Target, a DUF4440 domain-containing protein from Dyella: MFAAVVSGVLGGCHRVPAEEAVRHAVTAAEHAAEAVDAGAFRDRLSEDFTGNRGQFDRRQLVDLLRLARLRGETIHVLMGPVSVEPHGDRFVATFTVTLTSGGRLLPSDMGVYRVESAWRQEGGDWVCYSATWSQPSP

Starting nanobody (VHH): DVQLVESGGGVVQPGGSLRLSCVASGYTSSFVFMGWYRQAPGKEREKVAHILSSSFPYYADSAKGRFTISRDESKNTVYLQMNSLRPEDTAAYYCRAYDLRRNEAYWGQGTLVTVSS

The two are predicted to dock like this:
Amino acid sequence: MFAAVVSGVLGGCHRVPAEEAVRHAVTAAEHAAEAVDAGAFRDRLSEDFTGNRGQFDRRQLVDLLRLARLRGETIHVLMGPVSVEPHGDRFVATFTVTLTSGGRLLPSDMGVYRVESAWRQEGGDWVCYSATWSQPSP
Amino acid sequence: DVQLVESGGGVVQPGGSLRLSCVASGYTSSFVFMGWYRQAPGKEREKVAHILSSSFPYYADSAKGRFTISRDESKNTVYLQMNSLRPEDTAAYYCRAYDLRRNEAYWGQGTLVTVSS
């Protein structure tokens, strides 16, 4: 049983190394958000990052986390399954998150969001250069 | 309904100062980001400054050292103090607010700033 599982991982239809790197980058961004770690979160976004078709930039998201940290807010992140699809030399990662916060700055029930994010490689690191998020439709 | 109303624009000589105001009304309690954008004739709209709550100002390079953004949350008002004005600051200036809960941006109708001798 153990040998078969190891053989399947080594020889099977596994995710390509780039796809796994993107999954790790998505997980790192989620961890940074939950830890309210503005610097780590910033490192997962490109300098030219745009959110929700230009409604947000990288600085605004990072500053929101900085303010949350300053005010001692906690953020709980529950991330659903991540779908990663290649698009040439880039990847699109799609997933659902549930966010909650107990502080006064952020709503205590920040809600459930469907996230679609686009990732590219910069200097050996995978960074998100575009994302959209919305409350799930009925 | 949400409304943003700018005031304080006008004509001023180079080196002069203006203070823009933007008063928000309607369902404003979830506005976390407010800011100022500008659009010169024939150019694309660009960010000048934004402020998160009343705590974290940000300035575009063109505004650093000359402009100051501030916000009085009790009056639902954001200000842009513009000093040492230059002809290239001539533009329509727009107030913007972002509602995090609704995931929507709101814009004012703009106030015109003209810097000329």
């Amino acid at each position: 049983m153990f040998a078969a599982v190891v053989s399947g991982v080594l020889g099977g239809c596994h995710r390509v190394p780039a796809e796994e790197a993107v999954r790790h980058a998505v997980t790192a961004a989620e961890h940074a958000a939950e830890a309210v770690d503005a610097g780590a979160f910033r490192d997962r976004l490109s300098e030219d990052f745009t959110g929700n078709r230009g409604q947000f930039d990288r600085r605004q998201l990072v500053d929101l986390l900085r303010l949350a940290r300053l005010r001692g807010e906690t953020i709980h992140v529950l991330m659903g399954p991540v779908s990663v699809e290649p698009h040439g030399d880039r990847f699109v990662a799609t997933f659902t998150v549930t966010l909650t916060s107990g502080g006064r700055l952020l709503p205590s029930d920040m809600g459930v969001y469907r996230v679609e994010s686009a990732w590219r490689q910069e200097g050996g690191d995978w960074v998100c250069y575009s994302a959209t998020w919305s409350q799930p439709s009925p | 309904d949400v409304q943003l109303v700018e005031s304080g624009g006008g004509v001023v000589q180079p080196g002069g100062s203006l203070r823009l105001s933007c008063v928000a009304s309607g369902y404003t309690s979830s506005f976390v980001f407010m800011g100022w954008y500008r659009q010169a004739p024939g150019k694309e709209r660009e960010k000048v400054a934004h402020i998160l709550s009343s705590s974290f100002p940000y300035y575009a390079d063109s505004a650093k050292g000359r402009f100051t953004i501030s916000r009085d949350e009790s009056k639902n008002t954001v200000y842009l103090q513009m000093n040492s004005l230059r002809p290239e600051d001539t533009a329509a200036y727009y107030c913007r607010a972002y509602d995090l809960r609704r995931n929507e941006a709101y814009w004012g109708q703009g106030t015109l700033v003209t810097v000329s001798s």

The site spans a helical stretch of the target from R59 to R71, loop residues including N52, Q55, F56 and L105 to P107, and strand residues including Y113 and W133. Each chain is numbered sequentially, without an antibody scheme, and each has its own F56. Nothing here is measured: the structures are predictions, and every binding outcome is inferred from them.

The first variant carries Y98->E and R101->N in CDR3 and is predicted to bind more weakly than the start. Y98 originally rests against target Q55 and F56, and R101 against target P107. Shorter polar side chains may give up that packing, but the variant cannot be placed reliably.

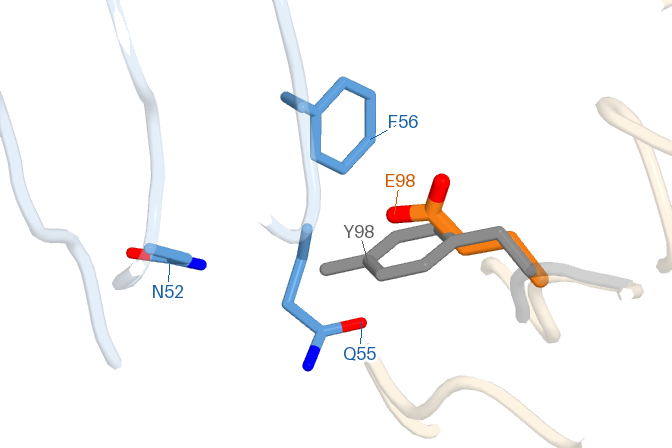
Y98->E, overlaid on the earlier pose near target N52, Q55 and F56, with the old side chain gray, the new one orange and target residues blue. In every panel, a dashed line is a polar contact in that particular model; only those that persist from model to model count as bonds in the text.

With F33->Y and L100->F, computed binding goes down. In the start, F33 of CDR1 covers target F56, Q60 and L64, while L100 of CDR3 also meets target F56. Enlarging both could crowd this shared patch, though the new pose is too uncertain to tell.

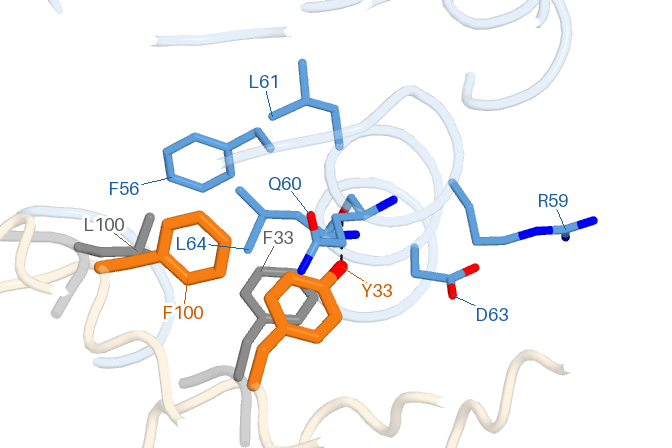
F33->Y and L100->F beside target F56, Q60 and L64.

Pairing L52->F with L100->F is computed to be unfavorable, so the start remains the current lead. L52 of CDR2 lies against target D63, L64 and L67. Rigid rings may fit less easily than these leucines, but no dependable pose shows which mutation matters.

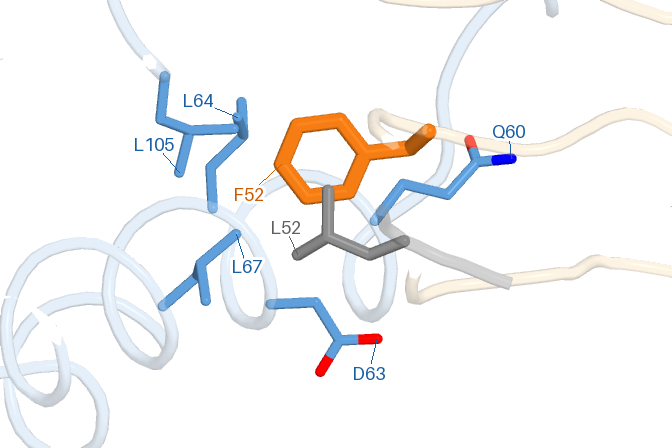
L52->F beside target D63, L64 and L67.

The combination F33->Y, P57->V and Y98->N is predicted to bind far more tightly and becomes the current lead. Y33 keeps the old packing and adds a hydrogen bond to the target Q60 backbone. In CDR2, V57 forms a backbone hydrogen bond to target R59, where proline, which lacks an amide hydrogen, had no stable contact. N98 still touches target F56 and now hydrogen-bonds to the backbone and side chain of target Q55. Elsewhere, the backbone of binder L100 bonds to target W133, while binder S53 loses its bond to target R71. No single mutation can take the credit.

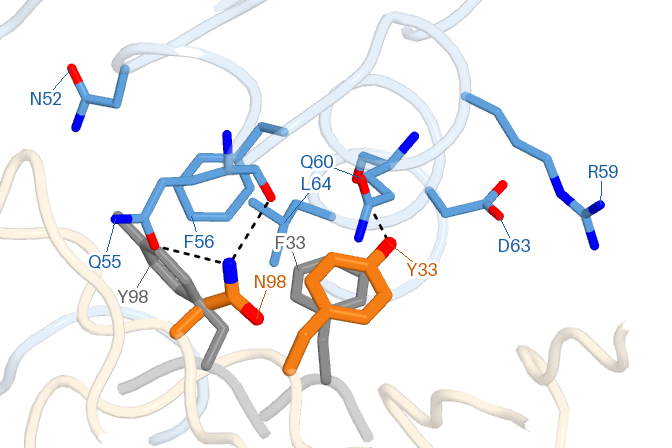
F33->Y and Y98->N beside target Q55, F56, Q60 and L64.

After R101->G and R102->H, predicted affinity is much lower. In the current lead's CDR3, R101 only grazes target Y113, S134 and Q135, and the R102 backbone bonds to target N52. These light contacts do not explain so large a drop, and the variant has no trustworthy pose.

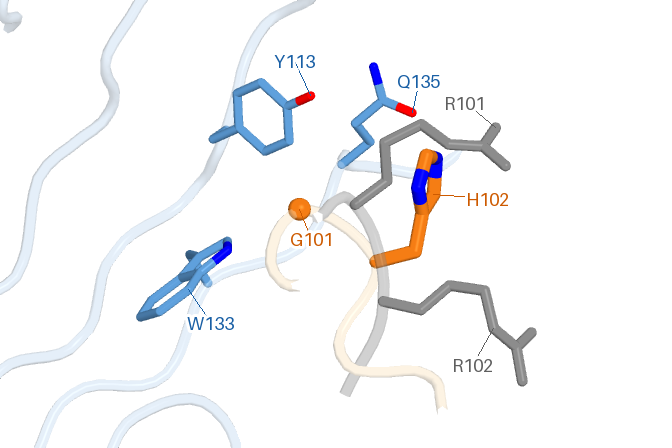
R101->G and R102->H, overlaid on the earlier pose near target Y113, W133 and Q135.

On its own, S55->E is predicted to improve binding and is carried forward. The CDR2 serine makes no lasting contact, whereas glutamate reaches target L70. Its length probably helps, and its negative charge may suit this arginine-rich helix.

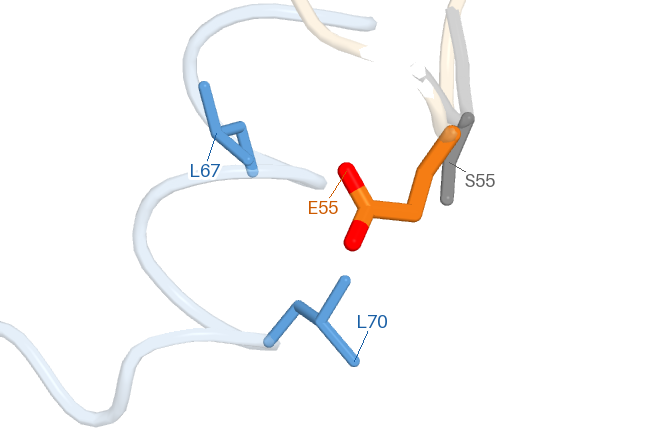
S55->E beside target L67 and L70.

Computed binding goes up with S29->F and the reversion Y33->F, making this variant the current lead. Neither residue at CDR1 position 29 engages the target steadily. F33 retains the packing on target F56, Q60 and L64 without tyrosine's hydrogen bond, and binder R102 loses its bond to target N52. The hydroxyl appears dispensable, but these changes leave the gain unexplained.

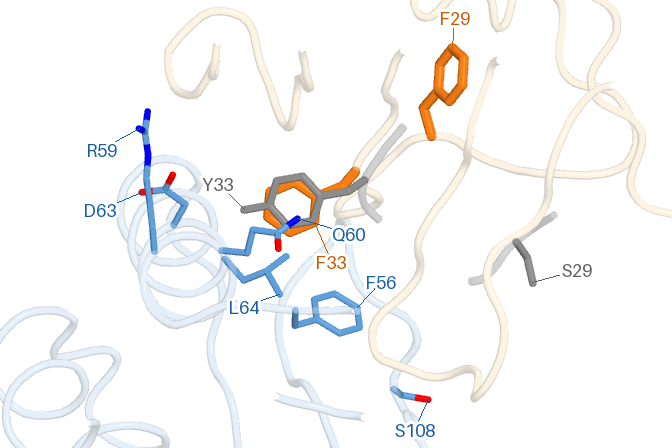
Y33->F and S29->F, shown with target F56, Q60, L64 and S108.

Together, F33->H and F56->Q are predicted to impair binding severely. Binder F33 covers target F56, Q60 and L64, while binder F56 in CDR2 lies along target D63, R66 and L67. More polar replacements probably weaken both patches, although their contacts cannot be modelled with confidence.

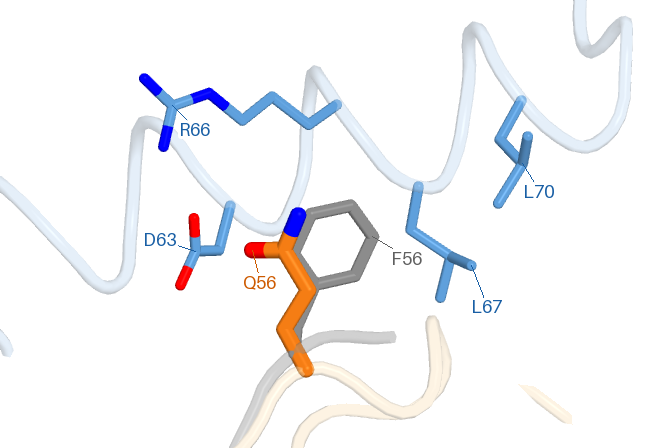
Binder F56->Q, overlaid on the earlier pose near target D63, R66 and L67.

The single mutation N98->W is computed to be strongly unfavorable. Tryptophan preserves the bond to the target Q55 backbone and the contact with target F56, and also reaches target Q60. Despite further gains, including a salt bridge from binder K47 to target D57, binder F31 comes away from target L64, L67 and A68. The bulky ring may be accommodated at the expense of CDR1 packing.

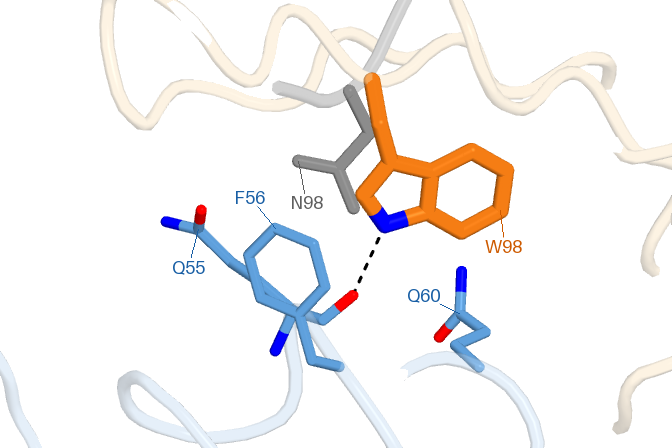
N98->W beside target Q55, F56 and Q60.

A variant with V57->I and N98->W is predicted to bind much more weakly. The backbone bond from position 57 to target R59 disappears, and W98 touches target F56 without bonding to target Q55. The binder shifts and its F31 again leaves the helix, supporting the idea that tryptophan is too large here.

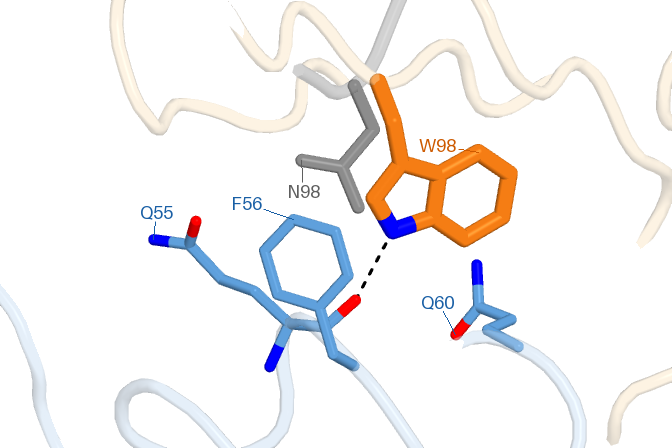
N98->W, shown with target Q55, F56 and Q60.

Predicted affinity is lower for N98->L with R101->Y. L98 sits against target Q55 and F56, but its side chain cannot replace asparagine's hydrogen bond. Where R101 leaned on target Y113, Y101 contacts target P107 and M110 and hydrogen-bonds to target D109, M110 and Y113. Binder L100, however, loses its bond to target W133. The new contacts apparently fail to compensate for the lost bonds.

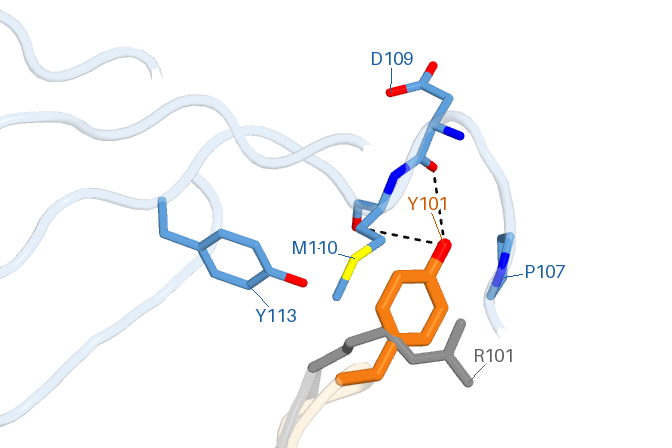
R101->Y beside target P107, D109, M110 and Y113.

Combining F31->L and V57->I is predicted to impair binding. F31 bridges target L64, L67 and A68 on the helix and target E73, L105 and L106 in loops. L31 holds none of these, suggesting that leucine lacks the reach for this largely hydrophobic patch. I57 also loses the bond to target R59, so either mutation could contribute.

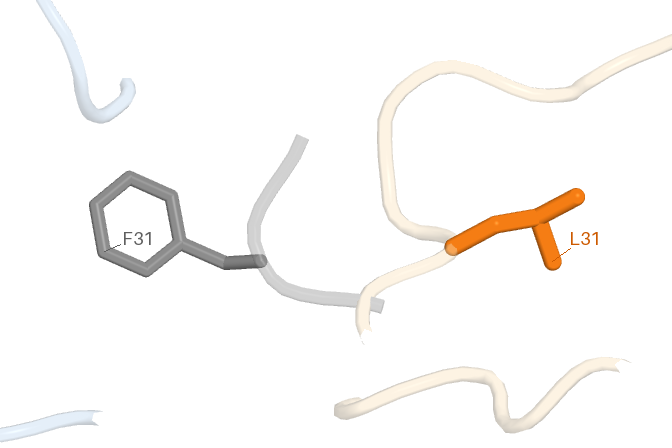
F31->L, with the old binder overlaid on the new pose and no target residue near enough to draw.

Computed binding goes down sharply with H50->S, F56->Y and Y58->P, all in CDR2. S50 trades histidine's packing on target Q60 for a hydrogen bond, and Y56 keeps target D63 and R66 but loses L67. P58 merely brushes target R59, against which Y58 rested, and binder V57 loses its bond to that arginine. Proline may distort the neighbouring backbone, though its effect is not isolated.

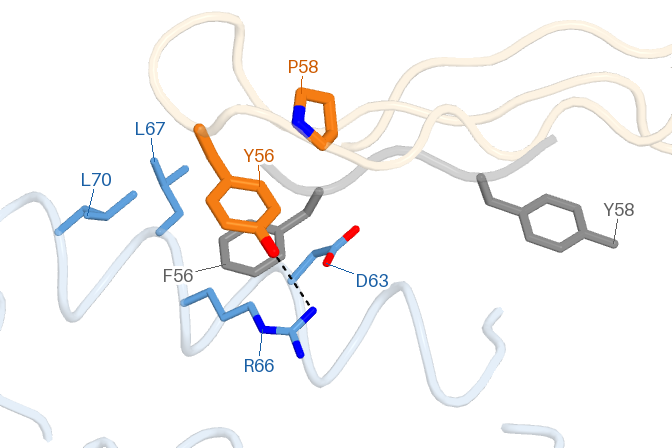
Binder F56->Y and Y58->P, with the old binder overlaid on the new pose and target D63, R66 and L67 shown.

The CDR1 pair F29->L and F31->L is computed to be unfavorable. Position 29 goes from no stable contact to skimming target P107, while L31 again abandons the phenylalanine's patch. Binder V32 picks up target F56 and L64, but binder L100 stops packing against target W133. Both variants containing L31 are consistent with a preference for the ring.

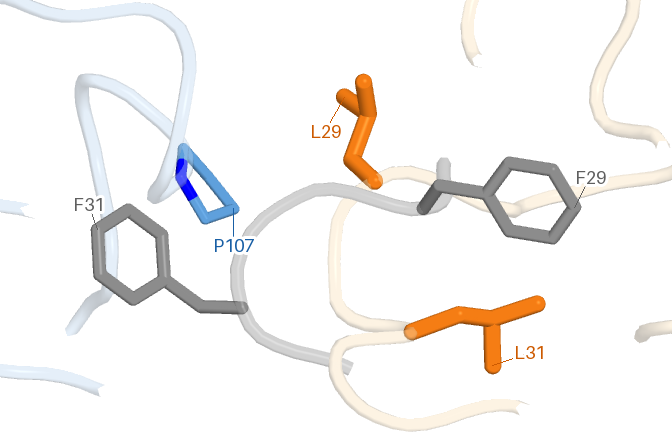
F31->L and F29->L near target P107, with the old binder overlaid on the new pose.

With L52->S, F56->A and N103->G, the nanobody is predicted to bind far more weakly. Binder L52 and F56 normally share the helix surface around target D63 and L67, and the N103 backbone in CDR3 bonds to target Q55. No reliable pose emerges, but smaller side chains plausibly strip away packing, and glycine may loosen the loop.

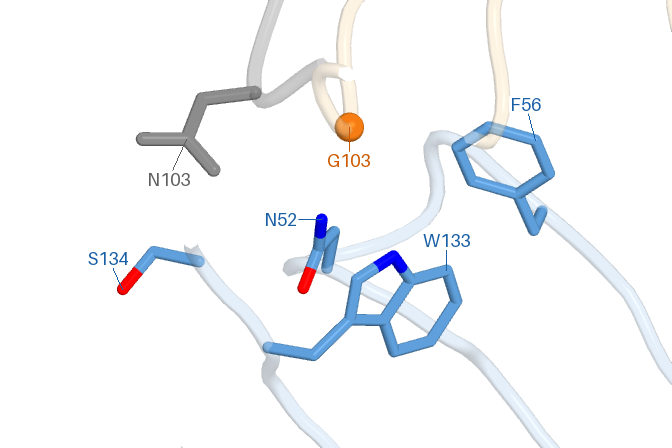
N103->G beside target N52, F56, W133 and S134.

Predicted affinity is far lower after F33->L and N103->V. L33 keeps target Q60 but loses target F56 and L64. V103 settles against target N52 and S134, giving up the backbone bond to target Q55, and binder F31 loses target A68. Reduced aromatic coverage and the missing bond could both matter.

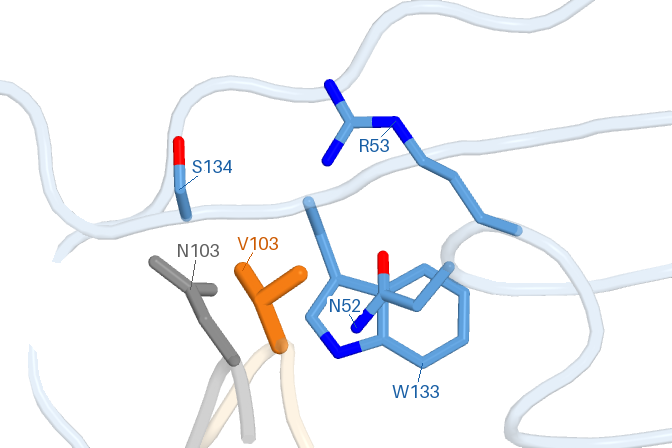
N103->V beside target N52, R53, W133 and S134.

The mutations F56->I, L100->R and E104->A are computed to be highly unfavorable. I56 retains target D63 but loses R66 and L67. L100 had nestled against target F56, L64 and W133, bonding to the last through its backbone, whereas R100 only grazes target R104. Binder position 104 hardly touches target Q55 either way. The pose moves and binder F31 loses its helix contacts, perhaps partly because a charge at position 100 suits that hydrophobic surface poorly.

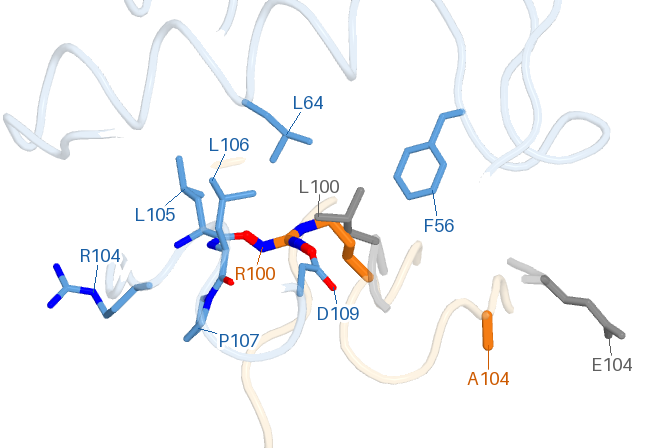
L100->R and E104->A, with the old binder overlaid on the new pose and target F56, L64 and R104 shown.

The best design overall carries S29->F, S55->E, P57->V and Y98->N, and is predicted to bind far more tightly than the start: DVQLVESGGGVVQPGGSLRLSCVASGYTFSFVFMGWYRQAPGKEREKVAHILSSEFVYYADSAKGRFTISRDESKNTVYLQMNSLRPEDTAAYYCRANDLRRNEAYWGQGTLVTVSS

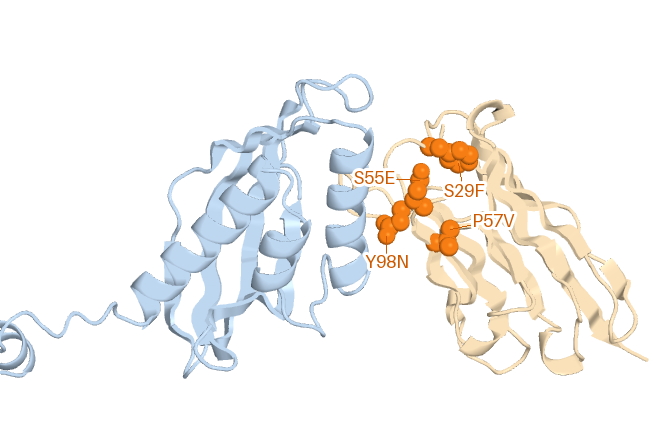
The final complex, with the target pale blue, the binder pale orange and side chains that differ from the start as orange spheres.

The predictions favor hydrophobic coverage of the target helix and its neighbouring loops. On the binder, that means phenylalanines at 31, 33 and 56, leucine at 52 against the helix, and leucine at 100 against target F56, L64 and W133. Much of this evidence comes from combined mutations, so individual preferences are tentative.

Around that core, they favor binder E55, which in the final model touches target L70 and forms a salt bridge with target R71, and binder V57 and Y58 at target R59. A compact, polar N98 and the N103 backbone tie the binder to target Q55. The predictions argue against tryptophan at 98, against shrinking the core side chains or making them polar, and against gaining contacts at the cost of binder F31's packing or the backbone bonds to target R59 and W133.